Recognition of an archaeal CRM domain protein by an antibody Fv

The target, a CRM domain-containing protein from Archaea: MGDTSIMSRKVPESIRKEALSHDFQATIRIGKSGITETLLSEIDSQLTSKGIVKIKLNRGLFEKTDIPGVWDYISQETNSILVLARGNVGVLWR

The starting Fv: VH: EVQLLESGGGLVQPGGSLRLSCAASGFAFIYWYMSWVRQAPGKGLEWVSAISPRGGSTYYADSVKGRFTISRDNSKNTLYLQMNSLRAEDTAVYYCAKMIISRGSFDFWGQGTLVTVSS VL: DIVMTQSPDSLAVSLGERATINCKSSQSLYVSNFGKDSLAWYQQKPGQPPKLLIYWASYRESGVPDRFSGSGSGTDFTLTISSLQAEDVAVYYCQQALSYPVTFGQGTKVEIK

The two are predicted to dock like this:
Amino acid sequence: MGDTSIMSRKVPESIRKEALSHDFQATIRIGKSGITETLLSEIDSQLTSKGIVKIKLNRGLFEKTDIPGVWDYISQETNSILVLARGNVGVLWR
Amino acid sequence: EVQLLESGGGLVQPGGSLRLSCAASGFAFIYWYMSWVRQAPGKGLEWVSAISPRGGSTYYADSVKGRFTISRDNSKNTLYLQMNSLRAEDTAVYYCAKMIISRGSFDFWGQGTLVTVSS
Amino acid sequence: DIVMTQSPDSLAVSLGERATINCKSSQSLYVSNFGKDSLAWYQQKPGQPPKLLIYWASYRESGVPDRFSGSGSGTDFTLTISSLQAEDVAVYYCQQALSYPVTFGQGTKVEIK
Repeated sequence: MGDTSIMSRKVPESIRKEALSHDFQATIRIGKSGITETLLSEIDSQLTSKGIVKIKLNRGLFEKTDIPGVWDYISQETNSILVLARGNVGVLWR
Repeated sequence: EVQLLESGGGLVQPGGSLRLSCAASGFAFIYWYMSWVRQAPGKGLEWVSAISPRGGSTYYADSVKGRFTISRDNSKNTLYLQMNSLRAEDTAVYYCAKMIISRGSFDFWGQGTLVTVSS
Repeated sequence: DIVMTQSPDSLAVSLGERATINCKSSQSLYVSNFGKDSLAWYQQKPGQPPKLLIYWASYRESGVPDRFSGSGSGTDFTLTISSLQAEDVAVYYCQQALSYPVTFGQGTKVEIK
């Protein structure tokens, strides 16, 4: 009887607007080291301090067909909500 | 090329056990939520279980809770379903399916393996 | 649990004609994360596993012919096959993944009239 949501339906409109904002800059880029424990810790730190983080994947780092799984993975590993996923750009909220 | 190959099905008596395997290849298995979905002969689709990429979260249909255990071994690119205390109503083809959470969909399915629970 | 109800249970359509399948969910499938409905459609031919056709209610999966289209929102959804082909004879399922347990409609069998 607890929360069974696969995806949150309760993302505030202000958060969605911030995620889409032209002024919202990526503060994390994932490069050839991939998705490491250190990277996940950095994402967690920014989520704790700022509540929202924009992430860019380097081009060619992952096969295009794997990219949706990569965003789902990062969201799961940081216990955060994926609010934007457009190719190599993603936004997490917590 | 994505491949999901289920194995381990067979005939078992009520109360028995089986362990299903799903060998995955052609995609980065470690990033994906995986599910088991079953289909009784001549019937519709019933979701059975799901597991997160590193196995930290597992989910079950009420009909199988406490009897079935989903697991994965990412070093072998393999998904498992341990089925205990089997009942006649568990008779079905069991599919392994790759899940995109953000799209709410299963974008690739294996061929299935048949489990028959019968006296 | 979210109950998914399809109509009709079976449908006979002449080659080249339109086939329309309805799916109703017991609660809204809208997801504010992306502004989309968490609704997928699958095709299953005899002896084969299901194949994804449509996700997010209206987005066609890669490699799916454009005669397949999805529409609707909230609780009411439609799969349309604009010009039925012989290879489209199958059972079609809708599915929600807004919440666990993931649930499917009961299926709609499409046949040539």

The VH domain faces a target helix bearing Asp66, Pro68, Asp72, Tyr73 and Gln76. VL meets the N-terminal loop from Thr4 to Val11, nearby Arg16, and a strand around Leu82. Numbering is sequential along each chain. All structures and effects described here are computed, not measured.

Round 1. VH Ser52 to Lys accompanies VL Tyr100 to Leu. The serine rests against target Gln76; the tyrosine touches Ile6 and bonds backbone to backbone with Thr4. With these mutations, predicted binding is weaker than for the starting design, which remains the working design. Lys52 forms a salt bridge with Asp3 and Leu100 touches Met1, probably poor substitutes for the original contacts, which disappear.

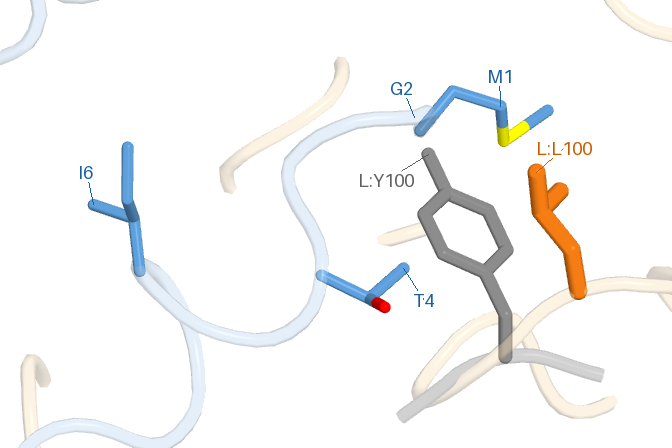
VL Tyr100 to Leu near target Met1, Thr4 and Ile6, with the old side chain gray, the new one orange and target residues blue. These views use one predicted model apiece and draw its polar contacts as dashes; the text counts only contacts that most of the models share.

Round 2. VH Ile101 to Val is paired with VL Leu98 to Ile. Ile101 touches target Ile6 and Asp72, bonding to the latter through its backbone; Leu98 bonds to the Ile6 backbone. The prediction is an improvement, and both are kept. Val101 retains the hydrogen bond with less packing, Ile98 adds a backbone bond to Met7, and VH Arg103 reaches Pro68. The beta-branched isoleucine may suit this strand-like pairing.

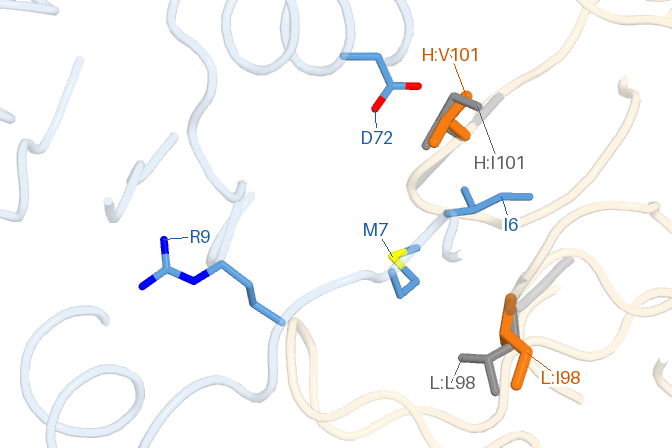
VH Ile101 to Val and VL Leu98 to Ile beside target Ile6, Met7 and Asp72.

Round 3. The mutations are VL Gly35 to Phe, at a residue that grazes target Arg16, and VL Ile98 to Leu, at the backbone pairing with Ile6 and Met7. Predicted binding goes down, and neither is retained. Leu98 preserves the pairing. Phe35 lies against Arg16, but VL Ser32 loses its bond to that arginine, suggesting that the ring disturbs the loop.

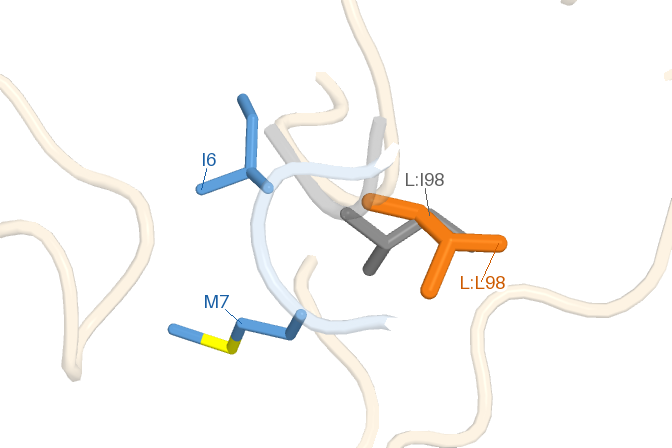
VL Ile98 to Leu beside target Ile6 and Met7.

Round 4. VH Ser57 to Thr and VH Met99 to Tyr alter residues now in marginal contact with target Gln76 and Ile6, respectively. The modelled hold is looser, so the working design stands. Both contacts remain marginal, while VH Tyr33 loses its hydrogen bond to Gln76. The added bulk may unsettle neighbors without offering anything in return.

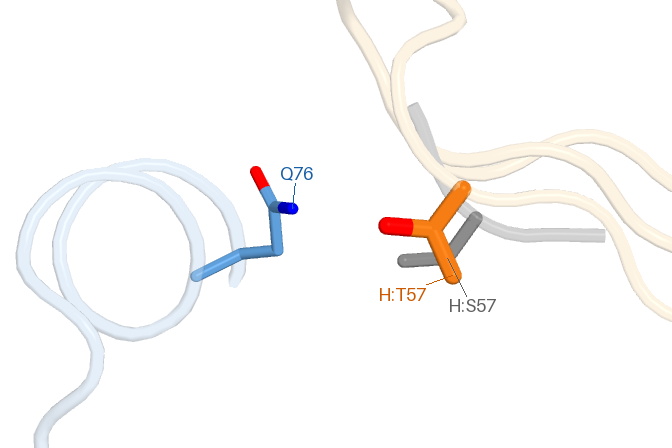
VH Ser57 to Thr near target Gln76.

Round 5. VH Ile100 to Leu comes with VL Asn33 to Arg. The isoleucine sits on target Pro68, the asparagine against Val11 and Ile81. The computed verdict is strongly unfavorable, and the pair is dropped. Both replacements keep those contacts, and Arg33 adds a backbone bond to Arg16. However, VL Ser32 releases Val11, VL Phe34 leaves Val83 and VH Trp32 leaves Pro68, suggesting a poorer fit in both domains.

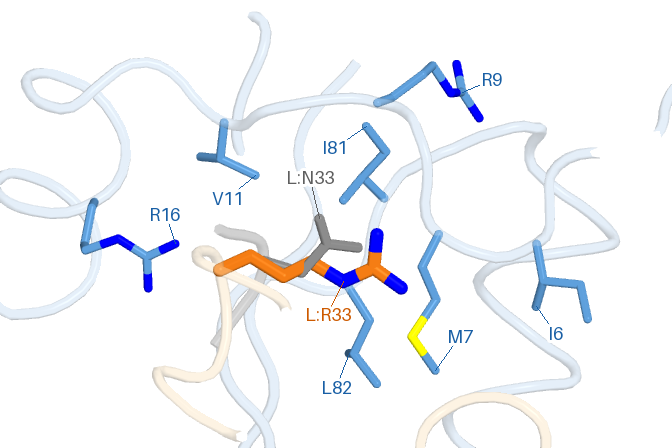
VL Asn33 to Arg among target Met7, Val11, Arg16 and Ile81.

Round 6. VH Ser52 to Gln joins VL Ser32 to Tyr. Ser52 only brushes target Gln76, whereas Ser32 hydrogen-bonds to the Val11 backbone and to Arg16. Predicted binding is far weaker than for the working design, and both are discarded. Gln52 gains a bond to Gln76, but Tyr32 trades the serine's bonds for contact with Lys10. A ring probably cannot place its hydroxyl so close against the target backbone.

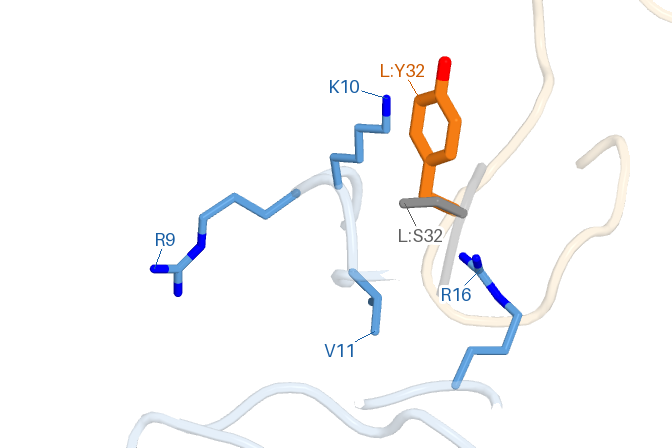
VL Ser32 to Tyr beside target Lys10, Val11 and Arg16.

Round 7. VH Tyr33 to Leu and VL Phe34 to Ile replace a hydrogen-bond partner of target Gln76 and a ring covering Leu82, Val83 and Leu84. The prediction is a large setback, and neither carries forward. Leu33 makes no lasting contact, and Ile34 only skims Met7, Arg16 and Leu82. Aliphatic side chains seem to lack the reach and broad face of the rings, though the cost cannot be apportioned.

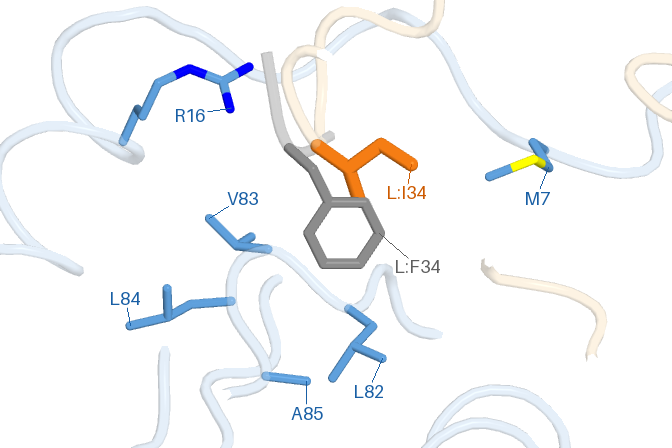
VL Phe34 to Ile near target Leu82, Val83 and Leu84.

Round 8. VH Ser52 to Asn is combined with VL Ile98 to Glu. The serine lies at the edge of target Gln76; the isoleucine pairs with the Ile6 and Met7 backbone. Binding is expected to fall, and the working design is unchanged. Asn52 gains nothing, while Glu98 bonds to Ser5 but loses Met7. A carboxylate may be ill suited beside these nonpolar residues.

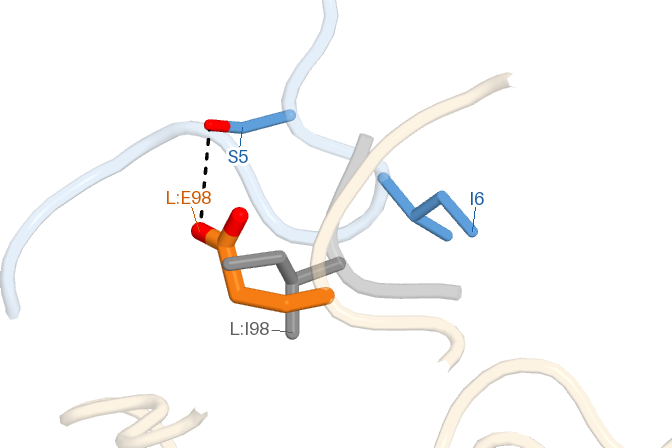
VL Ile98 to Glu beside target Ser5 and Ile6.

Round 9. VH Arg54 to Thr accompanies VL Ser99 to Glu. The arginine forms salt bridges with target Glu37 and Glu77 and leans on Tyr73; the serine lightly touches Thr4 through Ile6. The modelled hold is tighter, and both are adopted. Thr54 gives up the salt bridges, and Glu99 comes just within reach of Arg9. VL Ser32, Asn33 and Ile98 gain contacts with Lys10, Ser8 and Arg9, respectively. An acid may complement this basic stretch, and the lost bridges appear dispensable.

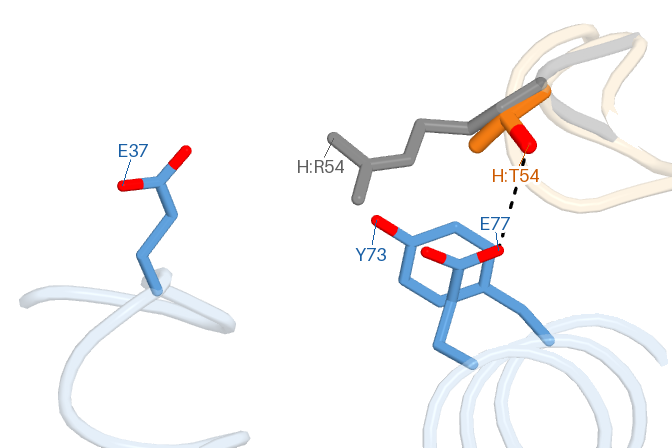
VH Arg54 to Thr near target Glu37, Tyr73 and Glu77.

Round 10. VH Ile100 to Lys and VL Asn33 to Thr change residues resting on target Pro68 and Ser8, respectively. The computed verdict is strongly unfavorable, and both are set aside. The complex has no reliable predicted arrangement, so contacts cannot explain the result.

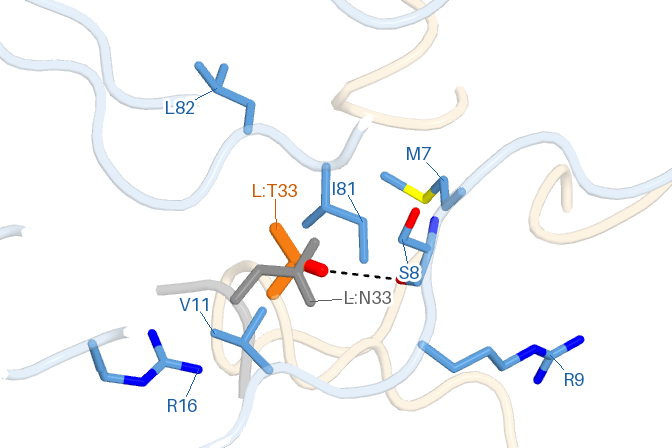
VL Asn33 to Thr near target Ser8, Val11 and Leu82.

Round 11. VH Trp32 to Phe comes with VH Gly56 to Ser. The tryptophan bonds to target Asp66 and also covers Pro68 and Gly69; the glycine has no regular partner. Predicted binding is stronger, and both enter the working design. Phe32 stays against Asp66 and Gly69, while VH Ala28 settles on Asp66 and VH Arg103 on Pro68. Ser56 bonds to Gln76 as VH Tyr33 lets go. The smaller ring may let its neighbors approach the helix.

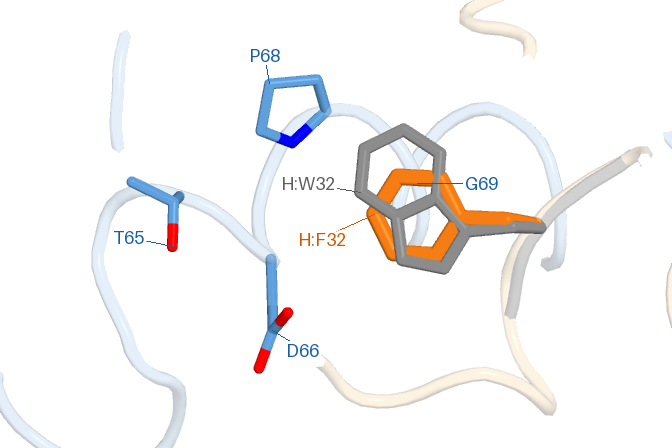
VH Trp32 to Phe against target Asp66, Pro68 and Gly69.

Round 12. VH Phe27 to Tyr is paired with VL Asn33 to Lys. The phenylalanine grazes target Asp66, and the asparagine touches Ser8 and Val11. The prediction is a large setback, and neither is kept. The Fv shifts: Lys33 meets Met7, and VH Lys98 gains a salt bridge to Asp66 while VH Ala28 loses its hold there. With Arg, Thr and Lys all in poor designs, this site may need asparagine's particular shape and amide, although each came with another mutation.

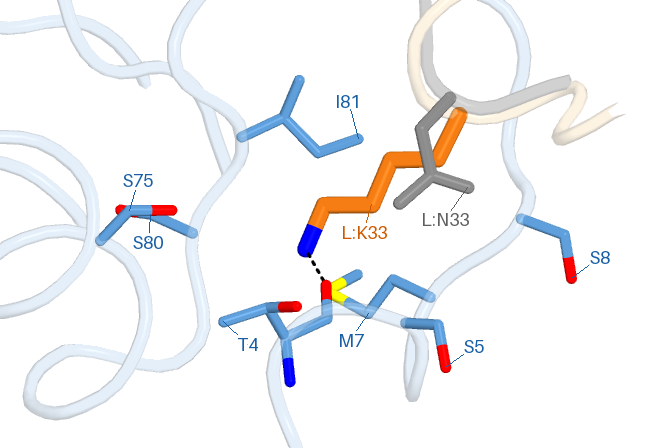
VL Asn33 to Lys near target Met7 and Ser8, with the earlier binder overlaid on the new pose.

Round 13. The mutations are VH Phe32 to Trp, VH Ser102 to Asp and VL Ser32 to Gly. Phe32 covers target Asp66 and Gly69, Ser102 bonds to Asp72, and Ser32 bonds to Arg16 and the backbone from Arg9 to Val11. Predicted binding drops sharply, and none is retained. No dependable structure emerges. Charge repulsion at Asp72 and loss of the Ser32 hydroxyl are plausible but unconfirmed causes.

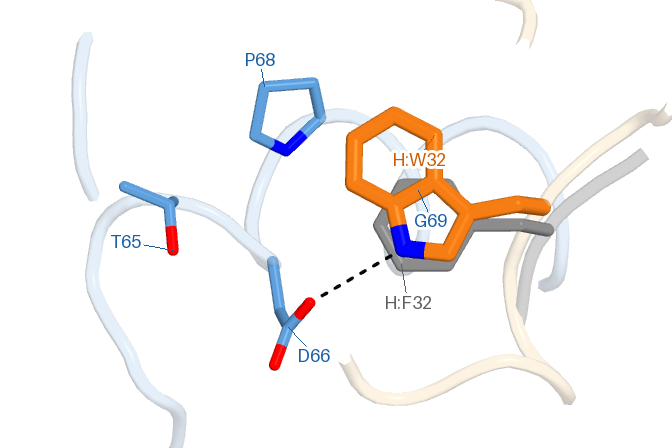
VH Phe32 to Trp near target Asp66, Pro68 and Gly69.

Round 14. VH Tyr31 to Thr joins VL Val31 to Leu. The tyrosine nestles among target Ile35, Phe62, Gly69, Val70 and Tyr73; the valine touches Met7. The modelled hold is much looser, and both are dropped. Thr31 falls short of Ile35 and Phe62, probably leaving a hydrophobic patch underfilled. Leu31 loses Met7, and neighboring VL Ser32 and Phe34 shed contacts too.

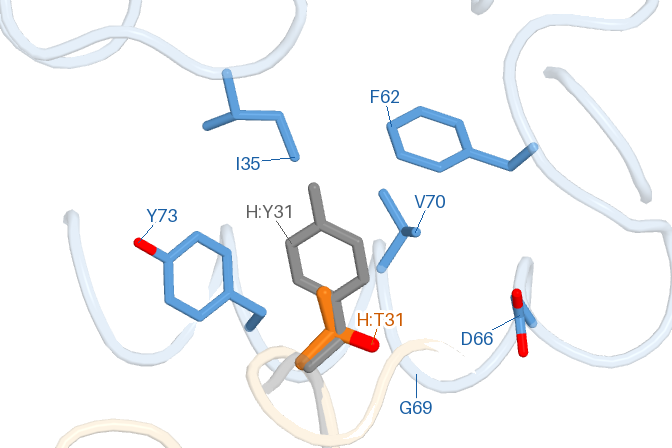
VH Tyr31 to Thr among target Ile35, Phe62, Val70 and Tyr73.

Round 15. VH Tyr33 to Phe, VL Tyr59 to Ile and VL Val102 to Ile are applied together. Tyr33 lies against target Gln76, Tyr59 has no consistent contact, and Val102 brushes Ile6. The computed verdict is favorable, and all are kept. Phe33 still covers Gln76, whose hydrogen bond passes from VH Ser56 to Ser57, so the tyrosine hydroxyl seems unnecessary. Ile59 remains out of contact. Ile102 now presses on Ile6 as VH Val101 leaves it, plausibly improving nonpolar packing.

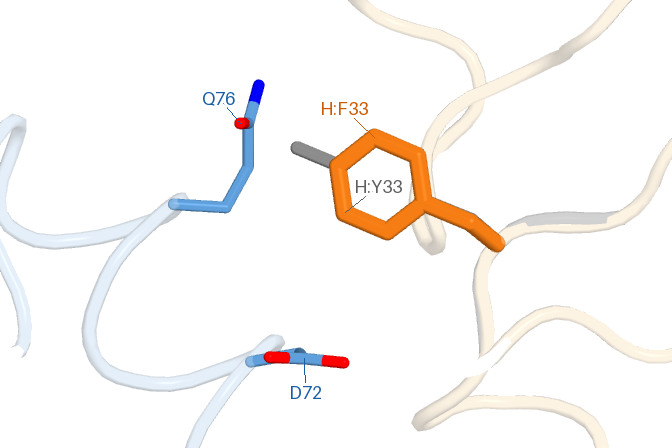
VH Tyr33 to Phe beside target Asp72 and Gln76.

The best design combines rounds 2, 9, 11 and 15, and is predicted to bind far better than the start, with a confidently modelled interface.

Its sequence: VH: EVQLLESGGGLVQPGGSLRLSCAASGFAFIYFFMSWVRQAPGKGLEWVSAISPTGSSTYYADSVKGRFTISRDNSKNTLYLQMNSLRAEDTAVYYCAKMIVSRGSFDFWGQGTLVTVSS VL: DIVMTQSPDSLAVSLGERATINCKSSQSLYVSNFGKDSLAWYQQKPGQPPKLLIYWASIRESGVPDRFSGSGSGTDFTLTISSLQAEDVAVYYCQQAIEYPITFGQGTKVEIK

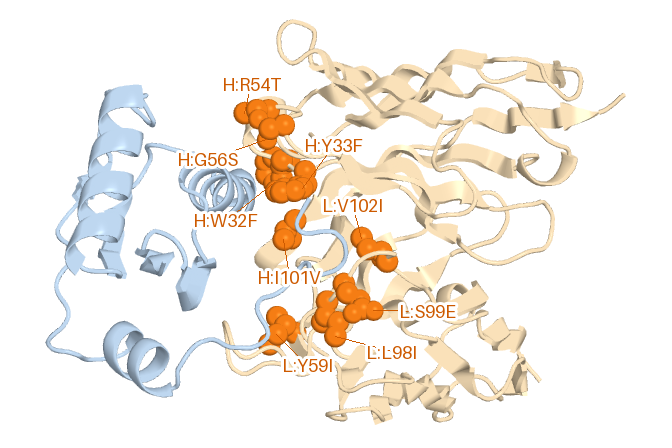
The final complex, with the target pale blue, the binder pale orange and side chains that differ from the start as orange spheres.

Because mutations came in groups, preferences at single positions are inferences. Along the target helix, the predictions favor VH rings: Tyr31 reaching Ile35 and Phe62, Phe32 over Asp66 and Gly69, and Phe33 against Gln76. They also favor VH Ile100 on Pro68, Val101 and Ser102 bonding to Asp72, and small serines at VH 52 and 57 beside Gln76.

At the target's N-terminal loop, they favor backbone recognition by compact, polar VL Ser32 and Asn33 and by VL Ile98 and Tyr100. Nonpolar VL Val31 and Ile102 cover Met7 and Ile6, VL Phe34 spans the Leu82 strand, and VL Glu99 is accommodated near Arg9.

The predictions argue against shrinking VH Tyr31 or VL Phe34, replacing VL Ser32 or Asn33, enlarging VH Ser52, and placing an acid opposite Asp72. They favor close packing and intact backbone hydrogen bonds over added salt bridges.